The starting design is a nanobody of 116 residues, modelled against an alpha-ketoglutarate-dependent dioxygenase AlkB-like domain-containing protein from Rhabditida. Everything said here about structure and binding comes from computation; none of it has been measured at the bench.

The target: MKRLRYEKSHWDDAIHLYREREQRKWSPANEIVIQRIRDASFPPDAQHLTYVHILDLHKDGVIKPHIDSIRYCGDVITGVCLLSDAVMRLRHKDRKNELIVDLMLPRRCLYRMGEEGRYEFTHEVLSNEESMFNGQRVEKTRRISIICRDLPHPEHQAEAAAIKMKPIPEAA
The starting nanobody: EVQLVESGGGLVQAGGSLRLSCAASGSISSALLIGWYRQAPGKQRVVVASINSLGELTYSNSVKGRFTISRDNAKNTVYLQMNSLKPEDTAVYYCWLLGLSMIEYWGQGTQVTVSS

A model of the two together, with the target as the first chain:
């Protein structure tokens, strides 16, 4: 895995030391890993976003509960958790205090959100202070996520084309 | 929390021009997409124009050649210059941003009314 560099985002007020990167090209060794993630998580005919989201979350950082854009992301979101364990919490968007699912995400796990989990539940990563699973504490430290997504449904693909799949120029 | 505030809407005669502004409370340079949507009465909200992370511009077919999107990263502001306005351009115009985490942020909207 290449060492990743991220710029701090000032408009994302949920995370004070939050870094993220759009990664489109990989070393040959890492390309094999990305392909394994995609093969395990998506149907064989899935059209992937060539953009892979790398998220570097500070130990005190959180991501607020959200549902990924329906217009810009398809049925499946998959991620690999690096460096730290974490608890991901899903809440049903219309029954937020009644339907809650906690997922223990150990370091080096792969997770996949699809179907109702992807569309009907918000997802969040719990802060270290709130990080409990089945009554036991799950310590969260600095966490890196490798997140793969597919194209949205065909009715949205004209809009999503604006993201463009071209490689980022190497020099200005 | 990201906040997007639109201004510059109003009433204008057909053939006229308006310039919309959208001020962001934080940096817009890291957005995957930033741009404008509009919603005409009784219709769905649709994309008008956007700027992607590579600086590429996209316009809907209905506004190509008449509208120009631009941004000023130093001021965290996005603009929509609307020329040759038609009655069918009447809508609430929304500033909109898509972050790398696939989170969408929306402004409150500004009304544009084009009278014949």

In the model, the nanobody reaches the target mostly through its third loop, CDR3. There W96 and L98 lie against the target's Y72, M102 nestles among D68, Y72, C73 and R149, and E104 forms a salt bridge with R71. L97 and Y105 cover W11, near the target's N-terminus. CDR2 adds L54 against I168 and T58 against A162, while Y37, in the framework, hydrogen-bonds to R71, Y72 and E159.

How much does the CDR3 leucine facing Y72 matter? The first mutant combines L98->A with G26->D in CDR1. L98 rests on Y72, while G26 only brushes W11. The modelled interface deteriorates, so the parent sequence stays. A98 no longer covers Y72 and just grazes W11; D26 touches H10, and Y37 loses its hydrogen bond to R71. The smaller side chain probably gives up useful greasy contact, though D26 may share the blame.

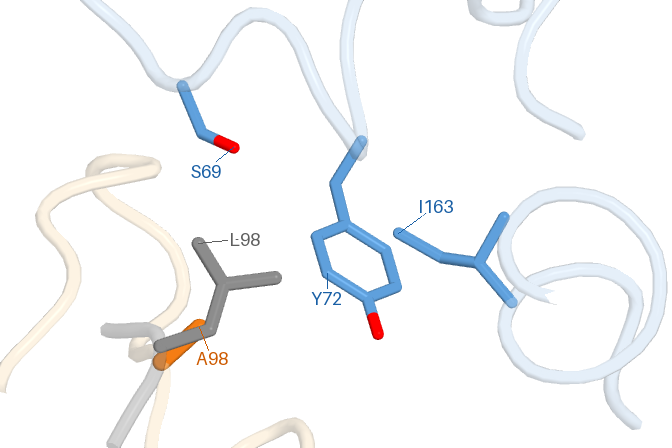
L98->A, with target residues S69, Y72 and I163; the old side chain is gray, the new one orange and the target blue. These views use one predicted model apiece and draw its polar contacts as dashes; only those that persist from model to model count as bonds in the text.

Would a more flexible side chain serve better at the edge of CDR2? The next mutant carries L54->M, plus S27->Y in CDR1. L54 sits against I168, and S27 skims W11. The modelled interface is essentially unchanged, and neither mutation is kept. M54 swaps I168 for M165, and Y27 finds no lasting partner on the target. One oily contact replacing another may explain the even result.

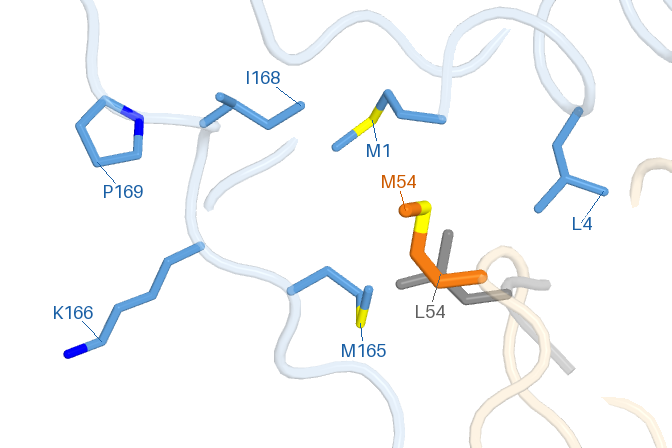
L54->M, with target residues M1, L4, M165, K166, I168 and P169.

What if the surface near W11 is met with polar groups? This mutant pairs G26->N with L97->K in CDR3. G26 has only a glancing contact with W11, whereas L97 lies squarely on it. The modelled interface improves, and both mutations enter the parent sequence. N26 now hydrogen-bonds to the backbone of W11, while K97 gives up the tryptophan and hovers near D12. The new hydrogen bond is a plausible contributor, but the pair can't be split.

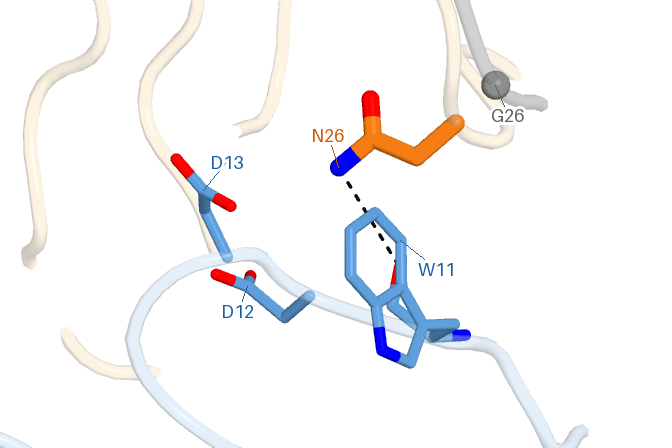
G26->N, with target residues W11, D12 and D13.

Can the spot over A162 take a different polar residue? T58->N in CDR2 is tested alongside I34->V in CDR1. T58 rests on A162, and I34 has no lasting contact with the target. The modelled interface holds level, and the parent sequence stands. N58 still rests on A162, and V34 is as remote from the target as I34 was. With the contacts preserved, an even result is unsurprising.

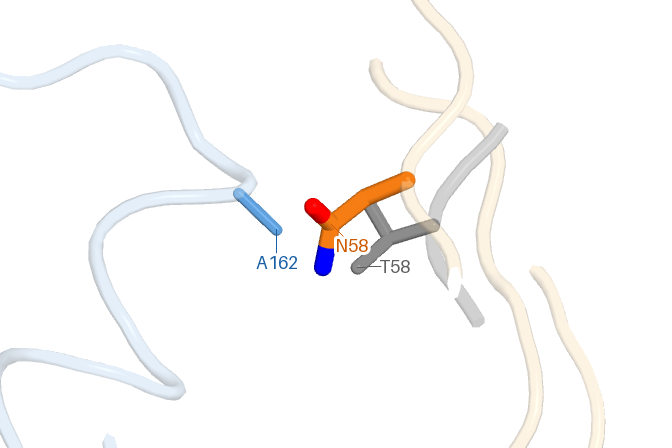
T58->N, with target residue A162.

Does a positive charge help where CDR3 faces acidic residues? Here G99->R arrives with L54->A. G99 has no partner on the target, and L54 now leans on M165. The modelled interface neither gains nor loses noticeably, so the parent sequence remains. R99 forms salt bridges with D13 and E20 and hydrogen-bonds to Y18, yet the neighbouring L100 loses its backbone hydrogen bond to Y51, and A54 touches nothing firmly. The gains and losses may offset each other.

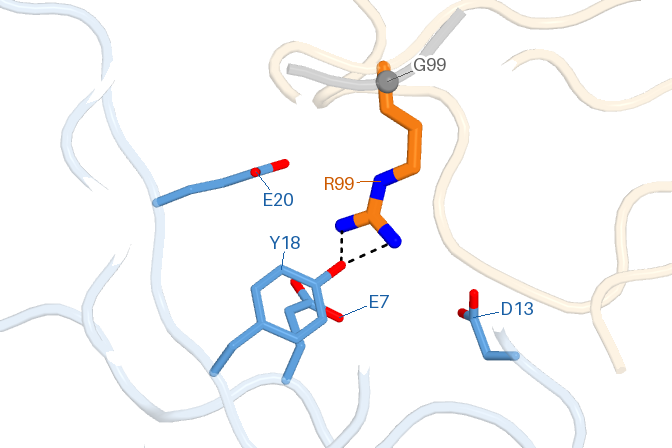
G99->R, with target residues E7, D13, Y18 and E20.

And a positive charge in CDR2 instead? The mutant has L54->R and, in CDR1, S30->T. L54 leans on M165, and S30 just reaches H10. The modelled interface stays about where it was, and neither mutation is adopted. R54 makes only loose contact with K164, K166 and I168, and T30 lets go of H10. Arginine probably finds little to attract it beside two lysines, which carry the same charge.

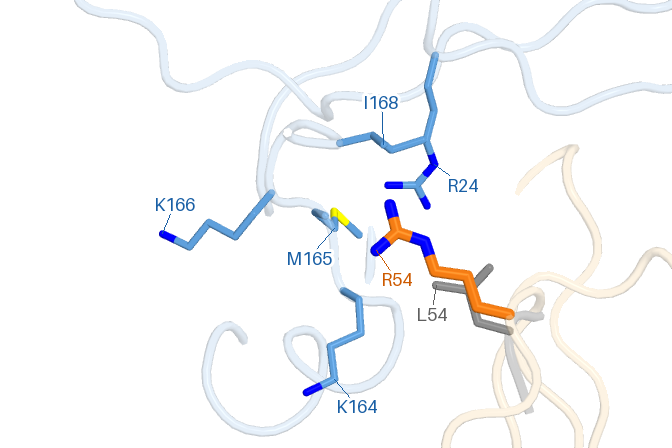
L54->R, with target residues R24, K164, M165, K166 and I168.

Can the oily residues of CDR1 and CDR3 be reshaped together? This mutant carries S29->W, L32->I and L98->N. S29 is free of the target, L32 sits on Y51, and L98 covers Y72. The modelled interface deteriorates sharply, and the parent sequence is retained. The model can't settle on a placement for this nanobody, so there are no new contacts to read. Putting polar asparagine where leucine met an aromatic ring is one possible cause, but three mutations came at once.

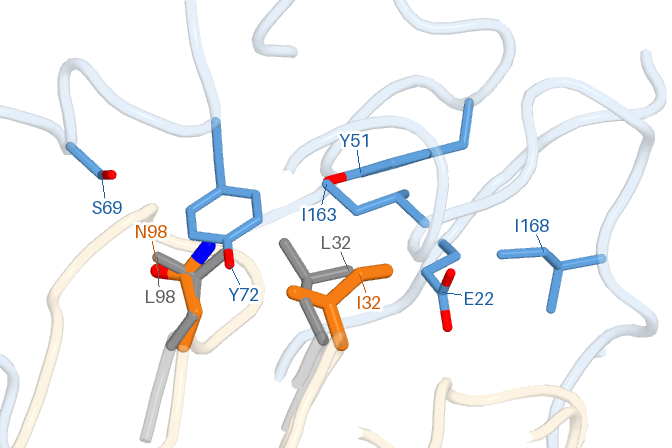
L32->I and L98->N, with target residues E22, Y51, S69, Y72, I163 and I168.

Is the exact length of the side chain at position 26 important? N26->Q is tried with E56->Q in CDR2. N26 hydrogen-bonds to the backbone of W11, and E56 lies loosely near K164. The modelled interface shows no real change, and the parent sequence carries on. Q26 drops that hydrogen bond and settles on S9, Q56 rests more closely on K164, and Y105 picks up contact with W11. These small gains may make up for the lost bond.

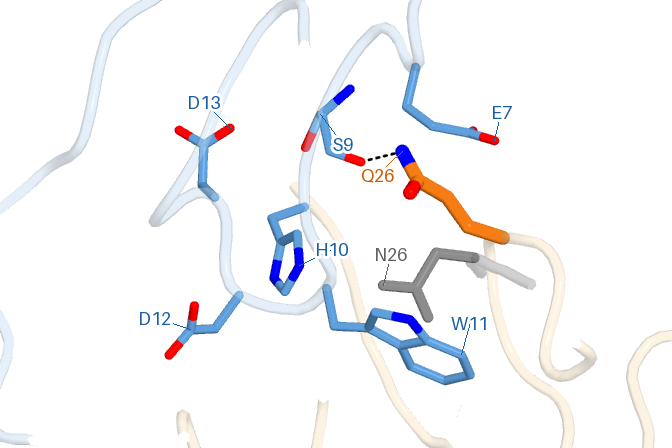
N26->Q, with target residues E7, S9, H10, W11, D12 and D13.

How much of CDR3's grip can be trimmed? The mutant joins M102->T to W96->I. M102 touches Y51, D68, Y72, C73 and R149 and pairs backbone to backbone with S69; W96 lies on Y72. The modelled interface deteriorates sharply, and both mutations are dropped. Again no dependable placement emerges. Threonine is much smaller than methionine and likely can't fill the same space, but the loss of W96 could matter too.

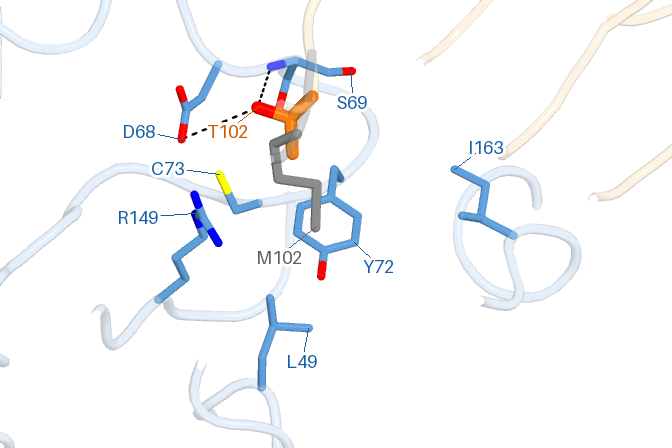
M102->T, with target residues L49, D68, S69, Y72, C73, R149 and I163.

What does R99 do with a different neighbour? G99->R returns, this time with L100->I. G99 still has no partner, while L100 touches E20 and R21 and makes backbone hydrogen bonds to Y51 and R149. The modelled interface improves, and R99 and I100 join the parent sequence. R99 bonds with Y18 and forms a salt bridge with E20; I100 keeps its backbone bond to Y51 and spreads over E20, R21, E22, Y51 and H53. Opposite charges and wider contact probably both help, though their shares are unknown.

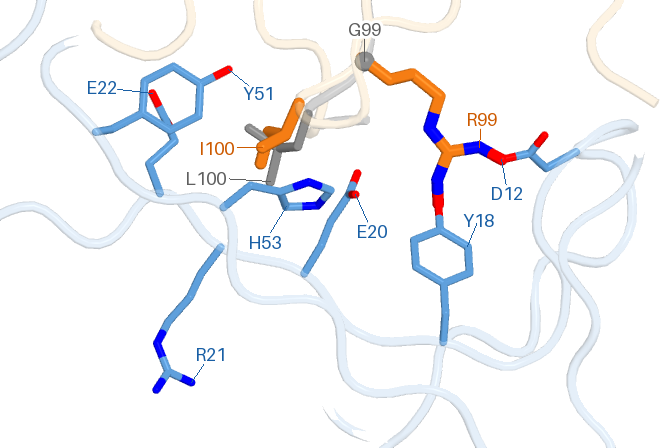
L100->I and G99->R, with target residues D12, Y18, E20, R21, E22, Y51 and H53.

Could an aromatic ring stand in for the acid beside R71? This mutant has E104->F, with L54->M. E104 hydrogen-bonds to S69 and forms a salt bridge with R71; L54 touches M165 and K166. The modelled interface deteriorates sharply, leaving the parent sequence as it was. F104 moves onto Y72, Y37 loses its hydrogen bonds to Y72 and E159, and M54 shifts to R24. Since L54->M made no difference in its earlier pairing, the missing negative charge opposite R71 is the likelier culprit.

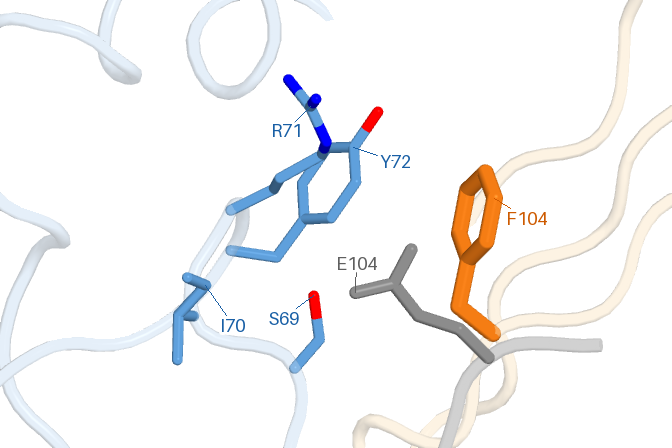
E104->F, with target residues S69, I70, R71 and Y72.

Is there room for one more methyl group in CDR3? S101->T is combined with L54->A. S101 uses its backbone to hydrogen-bond with R149, and L54 touches M165 and K166. The modelled interface barely moves, and the parent sequence is unaltered. T101 keeps the backbone bond and adds contact with H53, A54 holds on to M165, and I103 loses I15. A bond made by the backbone can survive a change of side chain, which fits the result.

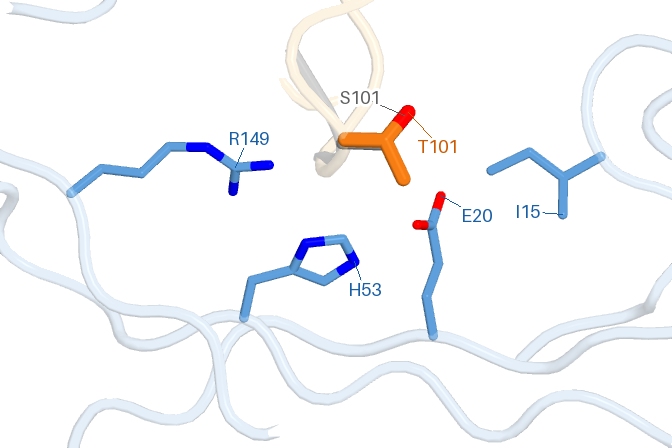
S101->T, with target residues I15, E20, H53 and R149.

Would an oily residue at position 26 suit W11 better? The mutant carries N26->L and, in CDR3, Y105->H. In the current parent sequence N26 merely grazes S9, and Y105 passes close to D12, D13 and A14. The modelled interface comes out level, and neither mutation is taken up. L26 spreads over H10, W11 and D12, H105 stays near D12 and D13, and R99 gains I15. The contacts don't explain why this added coverage earns nothing.

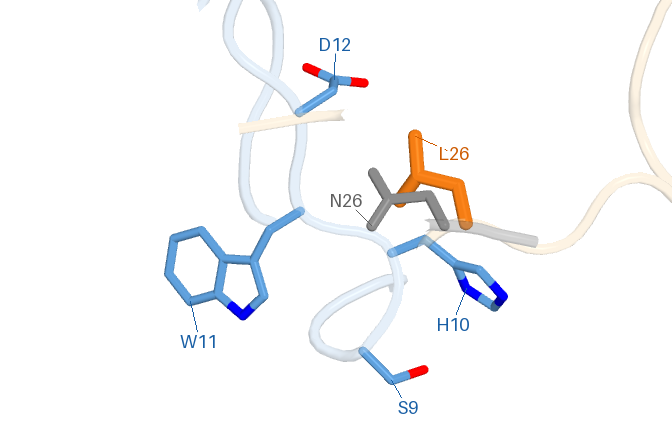
N26->L, with target residues S9, H10, W11 and D12.

Can three contact positions go smaller or more polar at once? L54->A and T58->N come back, joined by W96->Q. L54 rests on M165 and K166, T58 on A162, and W96 on Y72. The modelled interface improves, and all three mutations are carried forward. A54 keeps M165, N58 keeps A162, and Q96 stays against Y72 while adding a hydrogen bond to it. E56 also gains a hydrogen bond to the backbone of K166. The added polar bonds are a reasonable explanation, but no mutant isolates W96->Q.

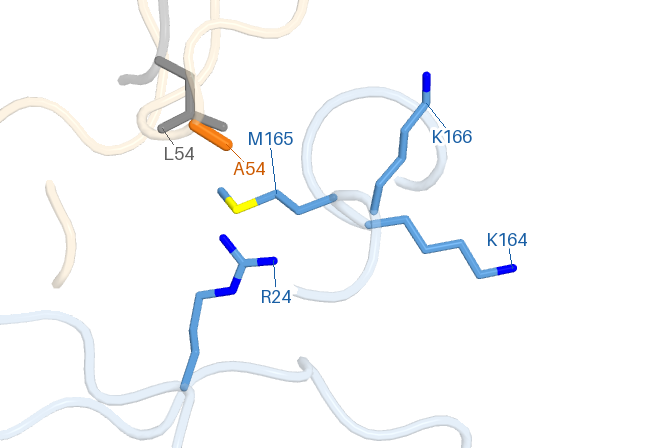
L54->A, with target residues R24, K164, M165 and K166.

Are the outlying oily contacts needed? The mutant has L32->A in CDR1 and I103->T in CDR3. L32 touches E22, Y51 and M165; I103 touches A14, I15 and H66. The modelled interface is practically the same, and the parent sequence is kept. A32 holds only Y51, and T103 has no firm partner, while V47 reaches A158 and M102 reaches L49. Those new contacts may compensate for the lost ones.

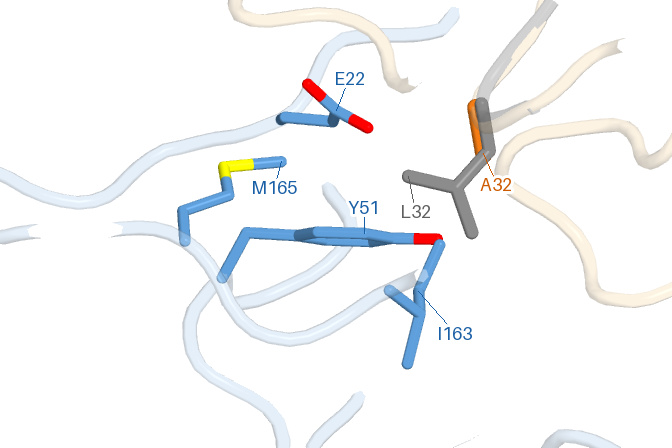
L32->A, with target residues E22, Y51, I163 and M165.

The overall best is therefore the parent sequence from before that last mutant. It carries G26->N, L54->A, T58->N, W96->Q, L97->K, G99->R and L100->I, and its modelled interface is a large improvement on the starting design's.

The final nanobody: EVQLVESGGGLVQAGGSLRLSCAASNSISSALLIGWYRQAPGKQRVVVASINSAGELNYSNSVKGRFTISRDNAKNTVYLQMNSLKPEDTAVYYCQKLRISMIEYWGQGTQVTVSS

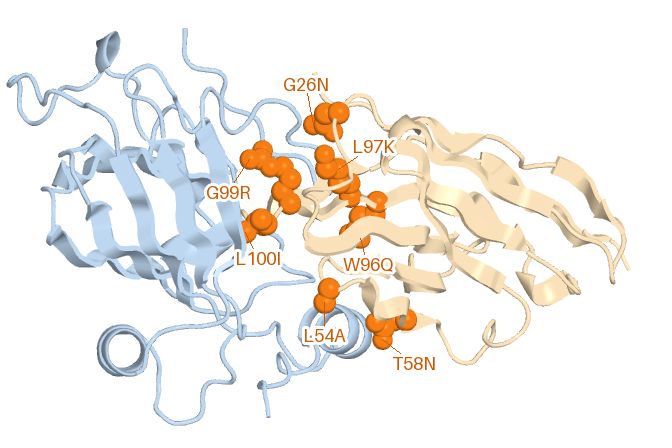
The whole final complex, with the target in pale blue, the nanobody in pale orange and the changed side chains as orange spheres.

What does this target want from a binder? The predictions favor a CDR3 that does most of the work. Opposite R71 they favor an acid, E104, and phenylalanine looks like a poor substitute. Around Y72 they favor a leucine at 98, since both mutants that lose it fare worse, and a long, flexible methionine at 102, though each of those losses came with other mutations. Glutamine suits position 96, where it can both touch Y72 and bond to it. Near Y18 and E20, arginine at 99 looks useful alongside isoleucine at 100; with L100 in place and L54->A alongside, it brought no gain.

Elsewhere the surface is more forgiving. Position 54 accepts alanine, and arginine gains nothing there beside the lysines. Position 58 takes threonine or asparagine over A162, and position 26 takes asparagine, glutamine or leucine. An aspartate at 26, near the target's own D12 and D13, appears only in a mutant that does worse, so it is best treated with caution. Above all, the predictions advise against trimming the side chains that meet Y72 or removing the charge that answers R71.